The target, a bacterial ring-hydroxylating dioxygenase beta subunit: MLDHHGVEQFLYREARLMDTHAYDTWLELWARTAHYWIPCNGDDIDVTRHVSLVNEDRPGLEDRVQRLKSGAHYAQDPPSRLSRVVSNVELDQDSSPDALVVHSTFNLSAHRRRRLDVVAGRVTHRLVLEDGQVRIATKKVVLVDNDDTIMNLTYLV

The starting design, an 85-residue helical minibinder: SEKEFYKWLLKYYRTNGRQFVLSAAKAGISEEEFKKILDKLLEVAVELEKEEVDDPEEVERNRKMAKAGMEMDVEKLKKAKEALQ

Here is the predicted structure of the unmutated complex.
Amino acid sequence: MLDHHGVEQFLYREARLMDTHAYDTWLELWARTAHYWIPCNGDDIDVTRHVSLVNEDRPGLEDRVQRLKSGAHYAQDPPSRLSRVVSNVELDQDSSPDALVVHSTFNLSAHRRRRLDVVAGRVTHRLVLEDGQVRIATKKVVLVDNDDTIMNLTYLV
Amino acid sequence: SEKEFYKWLLKYYRTNGRQFVLSAAKAGISEEEFKKILDKLLEVAVELEKEEVDDPEEVERNRKMAKAGMEMDVEKLKKAKEALQ
């Protein structure tokens, strides 16, 4: 499917699409069996429950993109100016020719209305071959600020 | 507190709008009650924005865009409740 360099190029392209608010093109990176998951790490005393900030299938992703494009849910006008660095790219040993598991980290600077916020996290992608194209089957984003996700998460991570 | 609850709910709505609508439909919330909840969220959103934005025309443009999106979510609530029948 992809070697390590190809995986890096894929992740850098996804980062650029997210940084430039290319929502439709970003959505095209996803498989039909999409699962997008941003868990919350430190919450209540019930450790047997998983609380998620985001937990979406493909229809959920489509709705998210629509909402971000429209700005209609008190999203930004102008949108945040974004720049992220993706690094520490590792292919997981559980990868196969048909399904790559990729670990990475990112740091994102997001500027809006005289505020510069930093968002950072660890990401796990599962990449699959669908219709001859490399696509994201699952994406898990564990944010450093997992309890206090920025109130206006109006951009992609 | 009630203030902190609505701030949290606004964050949830902004981040998870589809799930917010589906949960309301499953709970049997009426269209009228849903509109009231969204109006409260809009009030909180405007109040928070005014703390950062001095331009009243920008605040009003953003309020109108948010209200339009909320009206679309009322329609999505109707459709979701019909699908559950």

The site on the target includes a hydrophobic patch around Leu53 and Met151, a helix carrying Pro59, Asp63, Arg64 and Arg67, and loops bearing Tyr74, Asp77 and Arg113. Nothing here has been assayed: the structures and all effects on binding are a model's predictions. Each variant is made from and compared with the best design so far, called the reference.

Should I expect T15W to leave binding intact, or change it? Leave it intact, by prediction, so the starting design remains the reference. In the binder's first helix, Thr15 rests against target Leu53 and makes a backbone hydrogen bond to Arg64. Tryptophan keeps both, spreads over the target's Val54 and Ile150 through Leu153, and hydrogen-bonds to the Met151 backbone. The contacts do not explain why this wider coverage brings no clear gain.

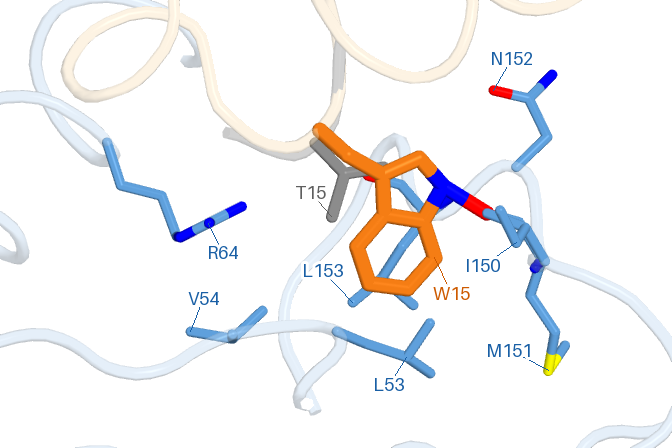
T15W, with the old side chain in gray, the new one in orange, and target residues including Leu53, Met151 and Leu153 in blue. In every panel, a dashed line is a polar contact in that particular model; the text follows the consensus of the predictions, so the two can differ.

What's the verdict on R14H? Neutral: predicted binding is about the same, and the swap is not kept. Arg14, also in the first helix, lies against target Tyr74. Histidine preserves that contact and adds the target's His73 and Asn152, suggesting that a ring can stand in for the long, charged side chain.

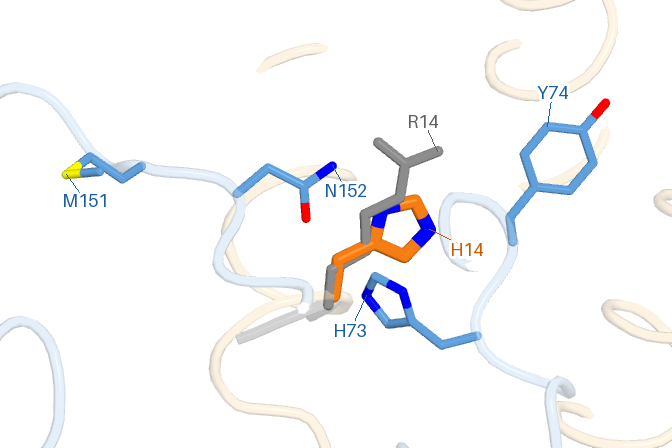
R14H beside target His73, Tyr74, Met151 and Asn152.

True or false: R14F with T15W makes a weaker binder. False, it is predicted to be stronger, and this variant becomes the reference. Phe14 keeps the contact with target Tyr74 and reaches Met151 and Asn152. Trp15 covers the target's hydrophobic patch and hydrogen-bonds to the backbones of Ile150 and Met151. The neighbouring rings plausibly bury this surface together. Since T15W alone is neutral, R14F contributes, but whether it needs the tryptophan is untested.

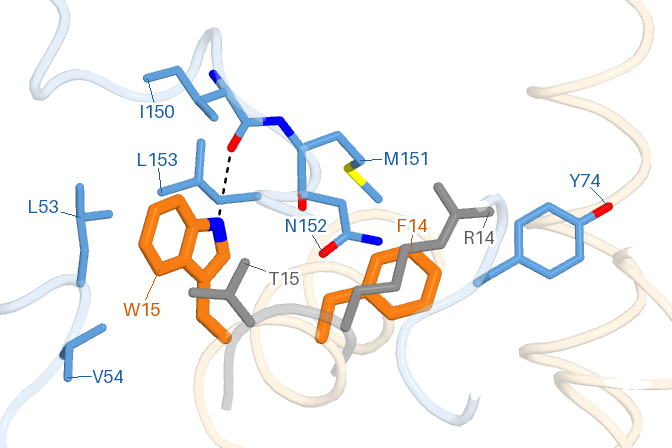
R14F and T15W among target residues including Leu53, Tyr74, Ile150 and Met151.

Does K76R strengthen binding? No, modelled binding gets far weaker, and the reference stands. In the binder's fourth helix, Lys76 forms a salt bridge with target Asp63, close to the like charge of Arg67. Arginine does the same and adds a bridge to target Glu56. Elsewhere, binder Lys11, Asn16 and Leu42 lose interactions with target Asp148, Leu53 and Tyr74, respectively. The new bridge may come at the price of shifting the whole binder.

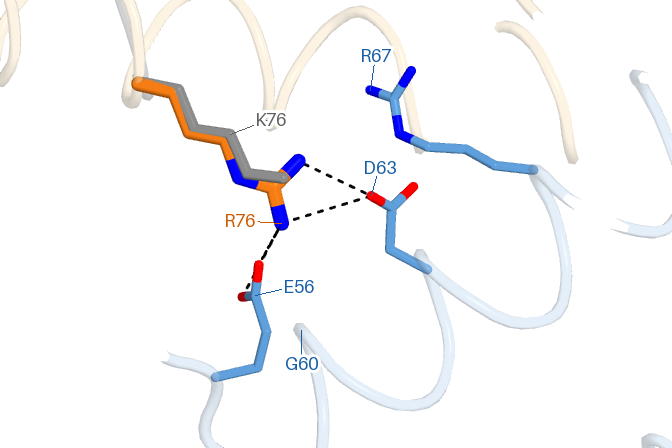
K76R near target Glu56, Asp63 and Arg67, with the old binder laid onto the new pose.

Should I expect R18Y to leave binding intact, or change it? Change it, for the better, the model predicts, and Tyr18 joins the reference. In the binder's second helix, Arg18 lies against target Pro59 and Asp63; tyrosine covers Gly60 as well. Glycine has no side chain, so it may leave a flat stretch of helix that suits a ring. Binder Lys11 also trades its salt bridge with target Asp148 for hydrogen bonds to Thr149.

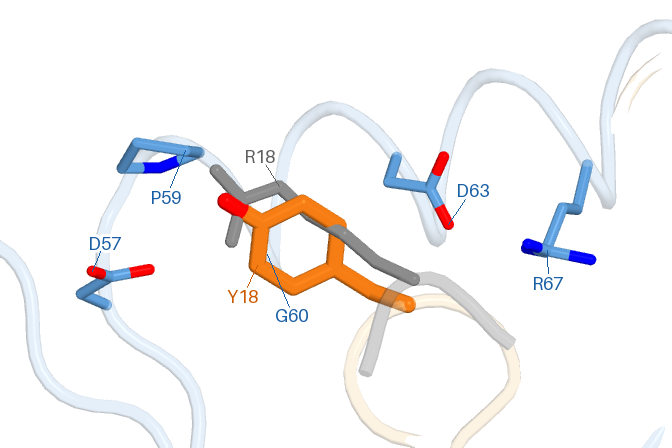
R18Y with target Asp57, Pro59, Gly60, Asp63 and Arg67.

What's the verdict on R61M? Unfavourable, with weaker predicted binding, so the swap is dropped. Arg61, in the binder's fourth helix, makes a salt bridge with target Asp77. Uncharged methionine only grazes the target's Asp77 and Arg113, and binder Glu49 also loses its bridge to Arg113. The missing charge pairs probably account for the decline.

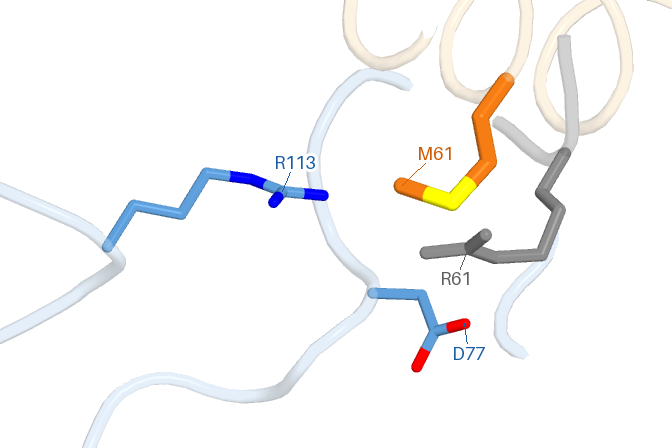
R61M beside target Asp77 and Arg113.

True or false: combining N16Q, Y18V and E52M makes a weaker binder. True, it is predicted to be far weaker, and none is kept. In the reference, the binder's loop residue Asn16 hydrogen-bonds to the backbone of target Leu53, Tyr18 covers the target helix, and Glu52, in the third helix, hardly reaches the target. The variant cannot be placed reliably, so its contacts are unknown. A longer amide or the loss of the ring could be responsible, but the effects cannot be separated.

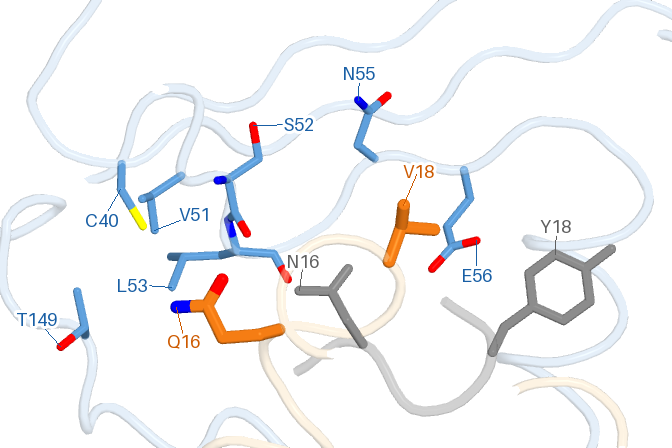
N16Q and Y18V with target residues including Ser52, Leu53 and Asn55.

Does K11D with Y18R strengthen binding? No, computed binding gets far weaker, and the reference is unchanged. In the first helix, Asp11 still touches target Met151 but lacks lysine's hydrogen bonds to Thr149, and its charge may be unwelcome near target Asp148. Arg18 gains a salt bridge with target Asp57, yet undoes an earlier favourable swap. Binder Leu10 and Phe14 also lose contact with Met151. Both swaps may contribute.

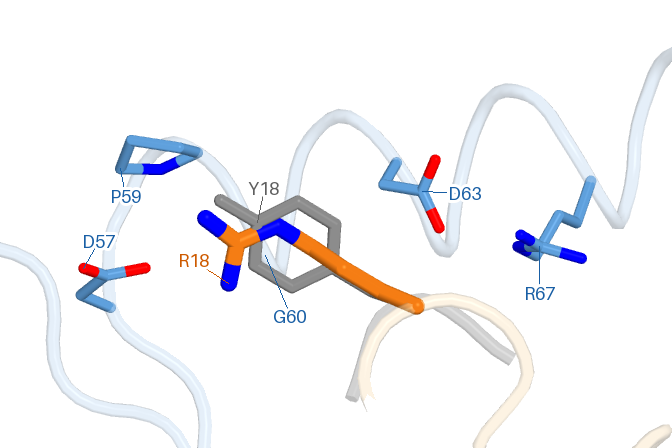
Y18R with target Asp57, Pro59, Gly60, Asp63 and Arg67.

Should I expect E49P to leave binding intact, or change it? Change it, for the worse, according to the prediction, so Glu49 stays. From the binder's third helix, this glutamate hydrogen-bonds to target Tyr74 and pairs with Arg113, linking two target loops. Proline makes no lasting contact. Lacking a backbone amide hydrogen, it may also disturb its own helix.

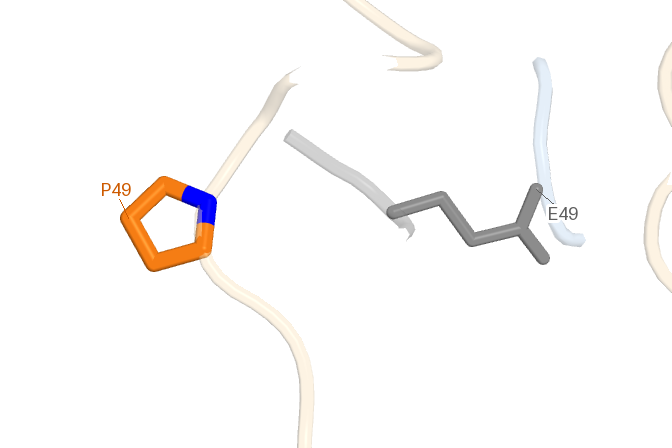
E49P, with the old binder laid onto the new pose and no target residue close enough to be drawn.

What's the verdict on A45Y with G69A? Unfavourable, with far weaker modelled binding, and both are discarded. Ala45, in the third helix, sits against target Tyr74, whereas tyrosine loses that contact and merely brushes Ala75. In the fourth helix, Gly69 scarcely meets target Ala72, while alanine presses on both Ala72 and His73. Added bulk at either position may crowd this target loop.

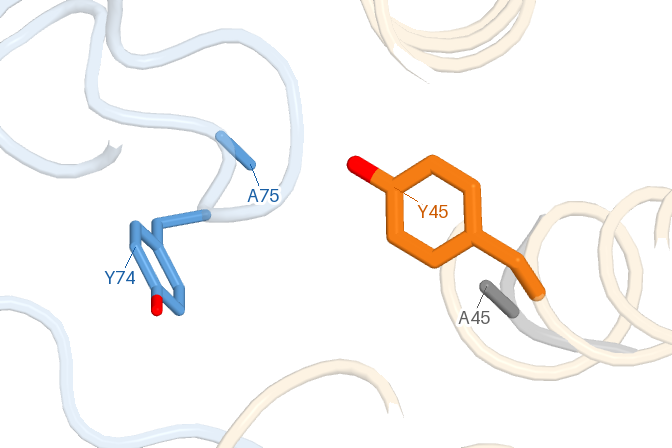
A45Y beside target Tyr74 and Ala75.

True or false: K11F, G17Q and N62I together make a weaker binder. True, a far weaker one by prediction, so the reference holds. Phe11 lies on target Thr149 and Ile150 but gives up lysine's hydrogen bonds. In the second helix, Gln17 touches target Arg67 without the backbone hydrogen bond that glycine makes. In the fourth, Ile62 retains target Tyr74 but loses asparagine's contacts with Ala75 and Asp77, including a hydrogen bond. Losing polar interactions is a plausible cause, though no single swap can be blamed.

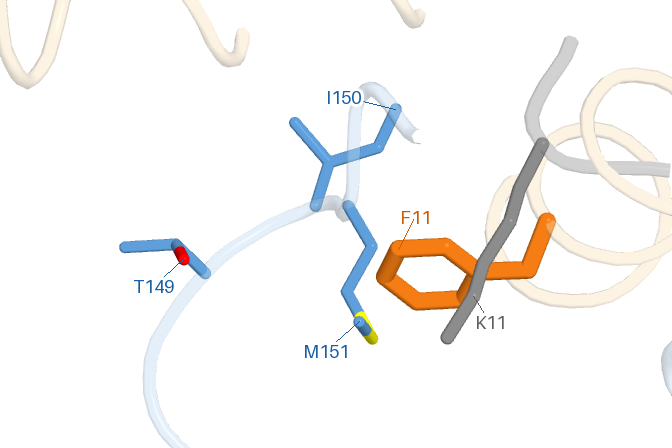
K11F beside target Thr149, Ile150 and Met151.

Does combining N16L, L48Y and K76H strengthen binding? No, it is expected to get far weaker, and the variant is set aside. The model finds no dependable placement, leaving only the old contacts as clues. Leucine lacks the amide of Asn16, which bonds to the target's Leu53 backbone, and mostly neutral histidine is a poor substitute for Lys76 opposite target Asp63. Leu48, in the third helix, only skims target Met151. Which change matters most is unresolved.

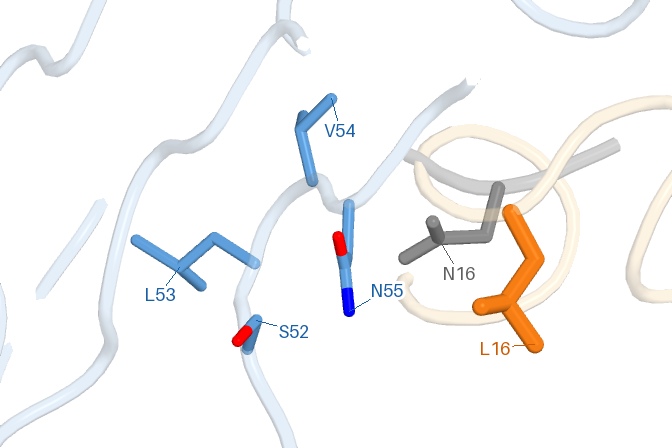
N16L near target Ser52 through Asn55, with the variant laid onto the earlier design's pose.

Should I expect N62L to leave binding intact, or change it? Change it, for the worse, in the model, so Asn62 is retained. Leucine is similar in size and still touches target Tyr74 and Asp77, but loses Ala75 and the hydrogen bond to the Asp77 backbone. Binder Glu49 also loses its hydrogen bond to Tyr74. This single swap suggests that the target loop needs a polar partner as well as a matching shape.

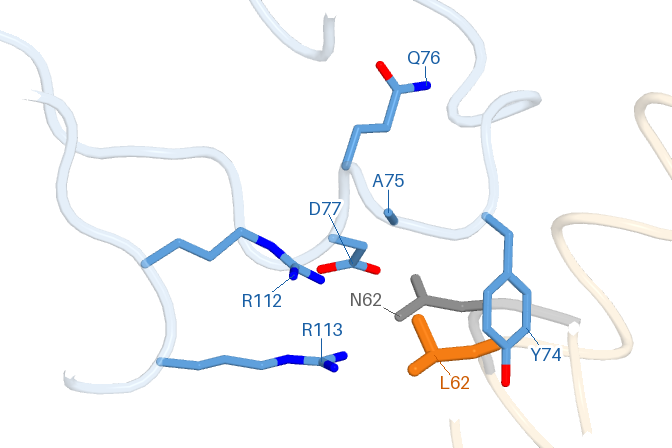
N62L with target residues including Tyr74, Ala75, Asp77 and Arg113.

What's the verdict on A66M with D73R? Unfavourable: predicted binding is far weaker, and neither is carried forward. Both lie in the binder's fourth helix, where Ala66 nestles against target Tyr74 and Asp73 pairs with target Arg67. No trustworthy arrangement emerges for the variant. Methionine might crowd the tyrosine, while the charge reversal would put two arginines face to face; either could explain the result.

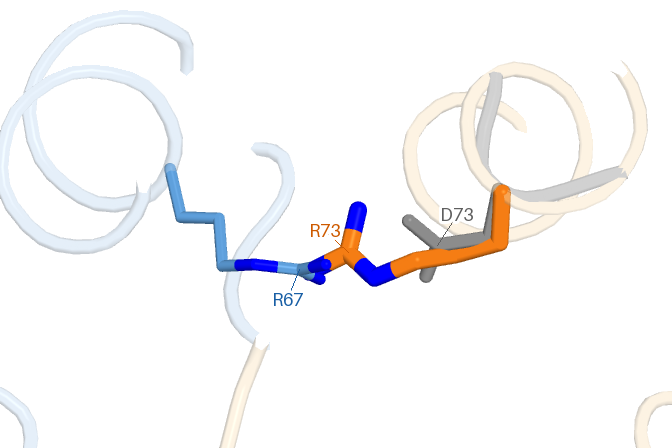
D73R near target Arg67, with the variant laid onto the earlier design's pose.

True or false: F14H, G17P and M65K together make a weaker binder. False, it is predicted to be stronger, and all three enter the reference. His14 keeps phenylalanine's contacts with target Tyr74, Met151 and Asn152. Pro17 rests against target Arg67 in place of glycine's backbone hydrogen bond, and Lys65, in the fourth helix, touches target Gly71 as methionine does. These modest changes do not clearly explain the gain. Proline may stiffen the start of the second helix, and the two polar residues may suit partly exposed positions, but no variant isolates their shares.

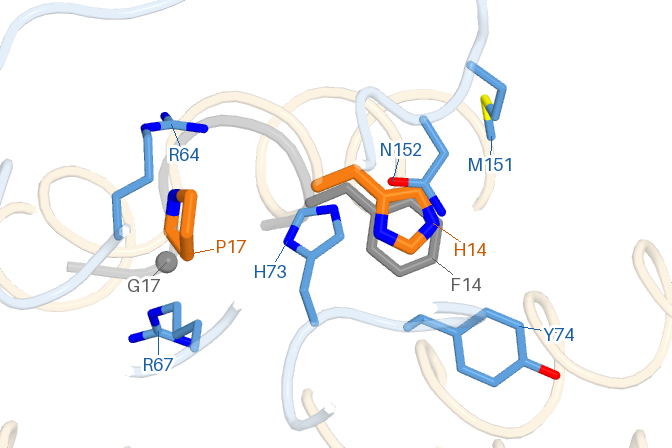
F14H and G17P among target residues including Arg67, Tyr74, Met151 and Asn152.

Does combining Y18K, Q19R and K76E strengthen binding? No, computed binding gets far weaker, and the reference stays. Lys18 keeps target Asp63 but leaves Pro59 and Gly60. Its neighbour Arg19 hydrogen-bonds to the backbone of target Ser52, where glutamine only brushes Asn55. Glu76 forfeits the salt bridge to target Asp63, which probably repels it, and finds no stable partner. The lost ring and charge pair seem to outweigh the new bond.

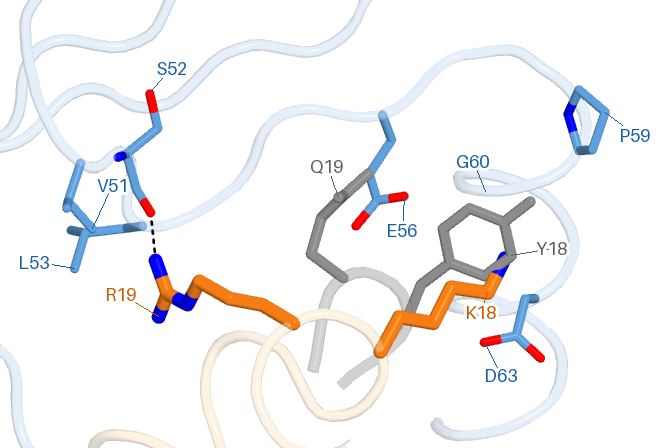
Y18K and Q19R with target residues including Ser52, Pro59, Gly60 and Asp63.

The best design overall carries R14H, T15W, G17P, R18Y and M65K. It is predicted to bind far better than the start, with a confidently modelled interface.

Its sequence: SEKEFYKWLLKYYHWNPYQFVLSAAKAGISEEEFKKILDKLLEVAVELEKEEVDDPEEVERNRKKAKAGMEMDVEKLKKAKEALQ

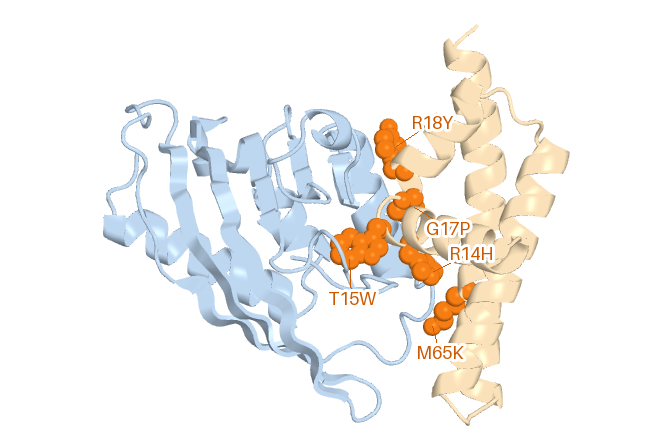
The whole final complex, with the target in pale blue, the binder in pale orange, and side chains that differ from the start as orange spheres.

For this target, the predictions favour rings at binder positions 14, 15 and 18: histidine or phenylalanine between target Tyr74 and Met151, tryptophan beside it on the Leu53 patch, and tyrosine over Pro59 and Gly60. Proline at 17 and lysine at 65 do well in combination with histidine at 14. Around target Tyr74, the favoured design keeps hydrophobic Leu42 and Val46 and small Ala45 and Ala66.

The predictions also favour preserving the polar pairs. Single swaps support binder Glu49 for target Tyr74 and Arg113, binder Arg61 and Asn62 for target Asp77, and binder Lys76 for target Asp63, where even arginine fares much worse. Support for binder Lys11, Asn16 and Asp73 is less direct, coming only from combined swaps. The changes to avoid, as modelled, are replacing these polar partners with hydrophobic side chains, reversing their charges, putting proline at 49, and enlarging the small residues that face the target's Tyr74 loop.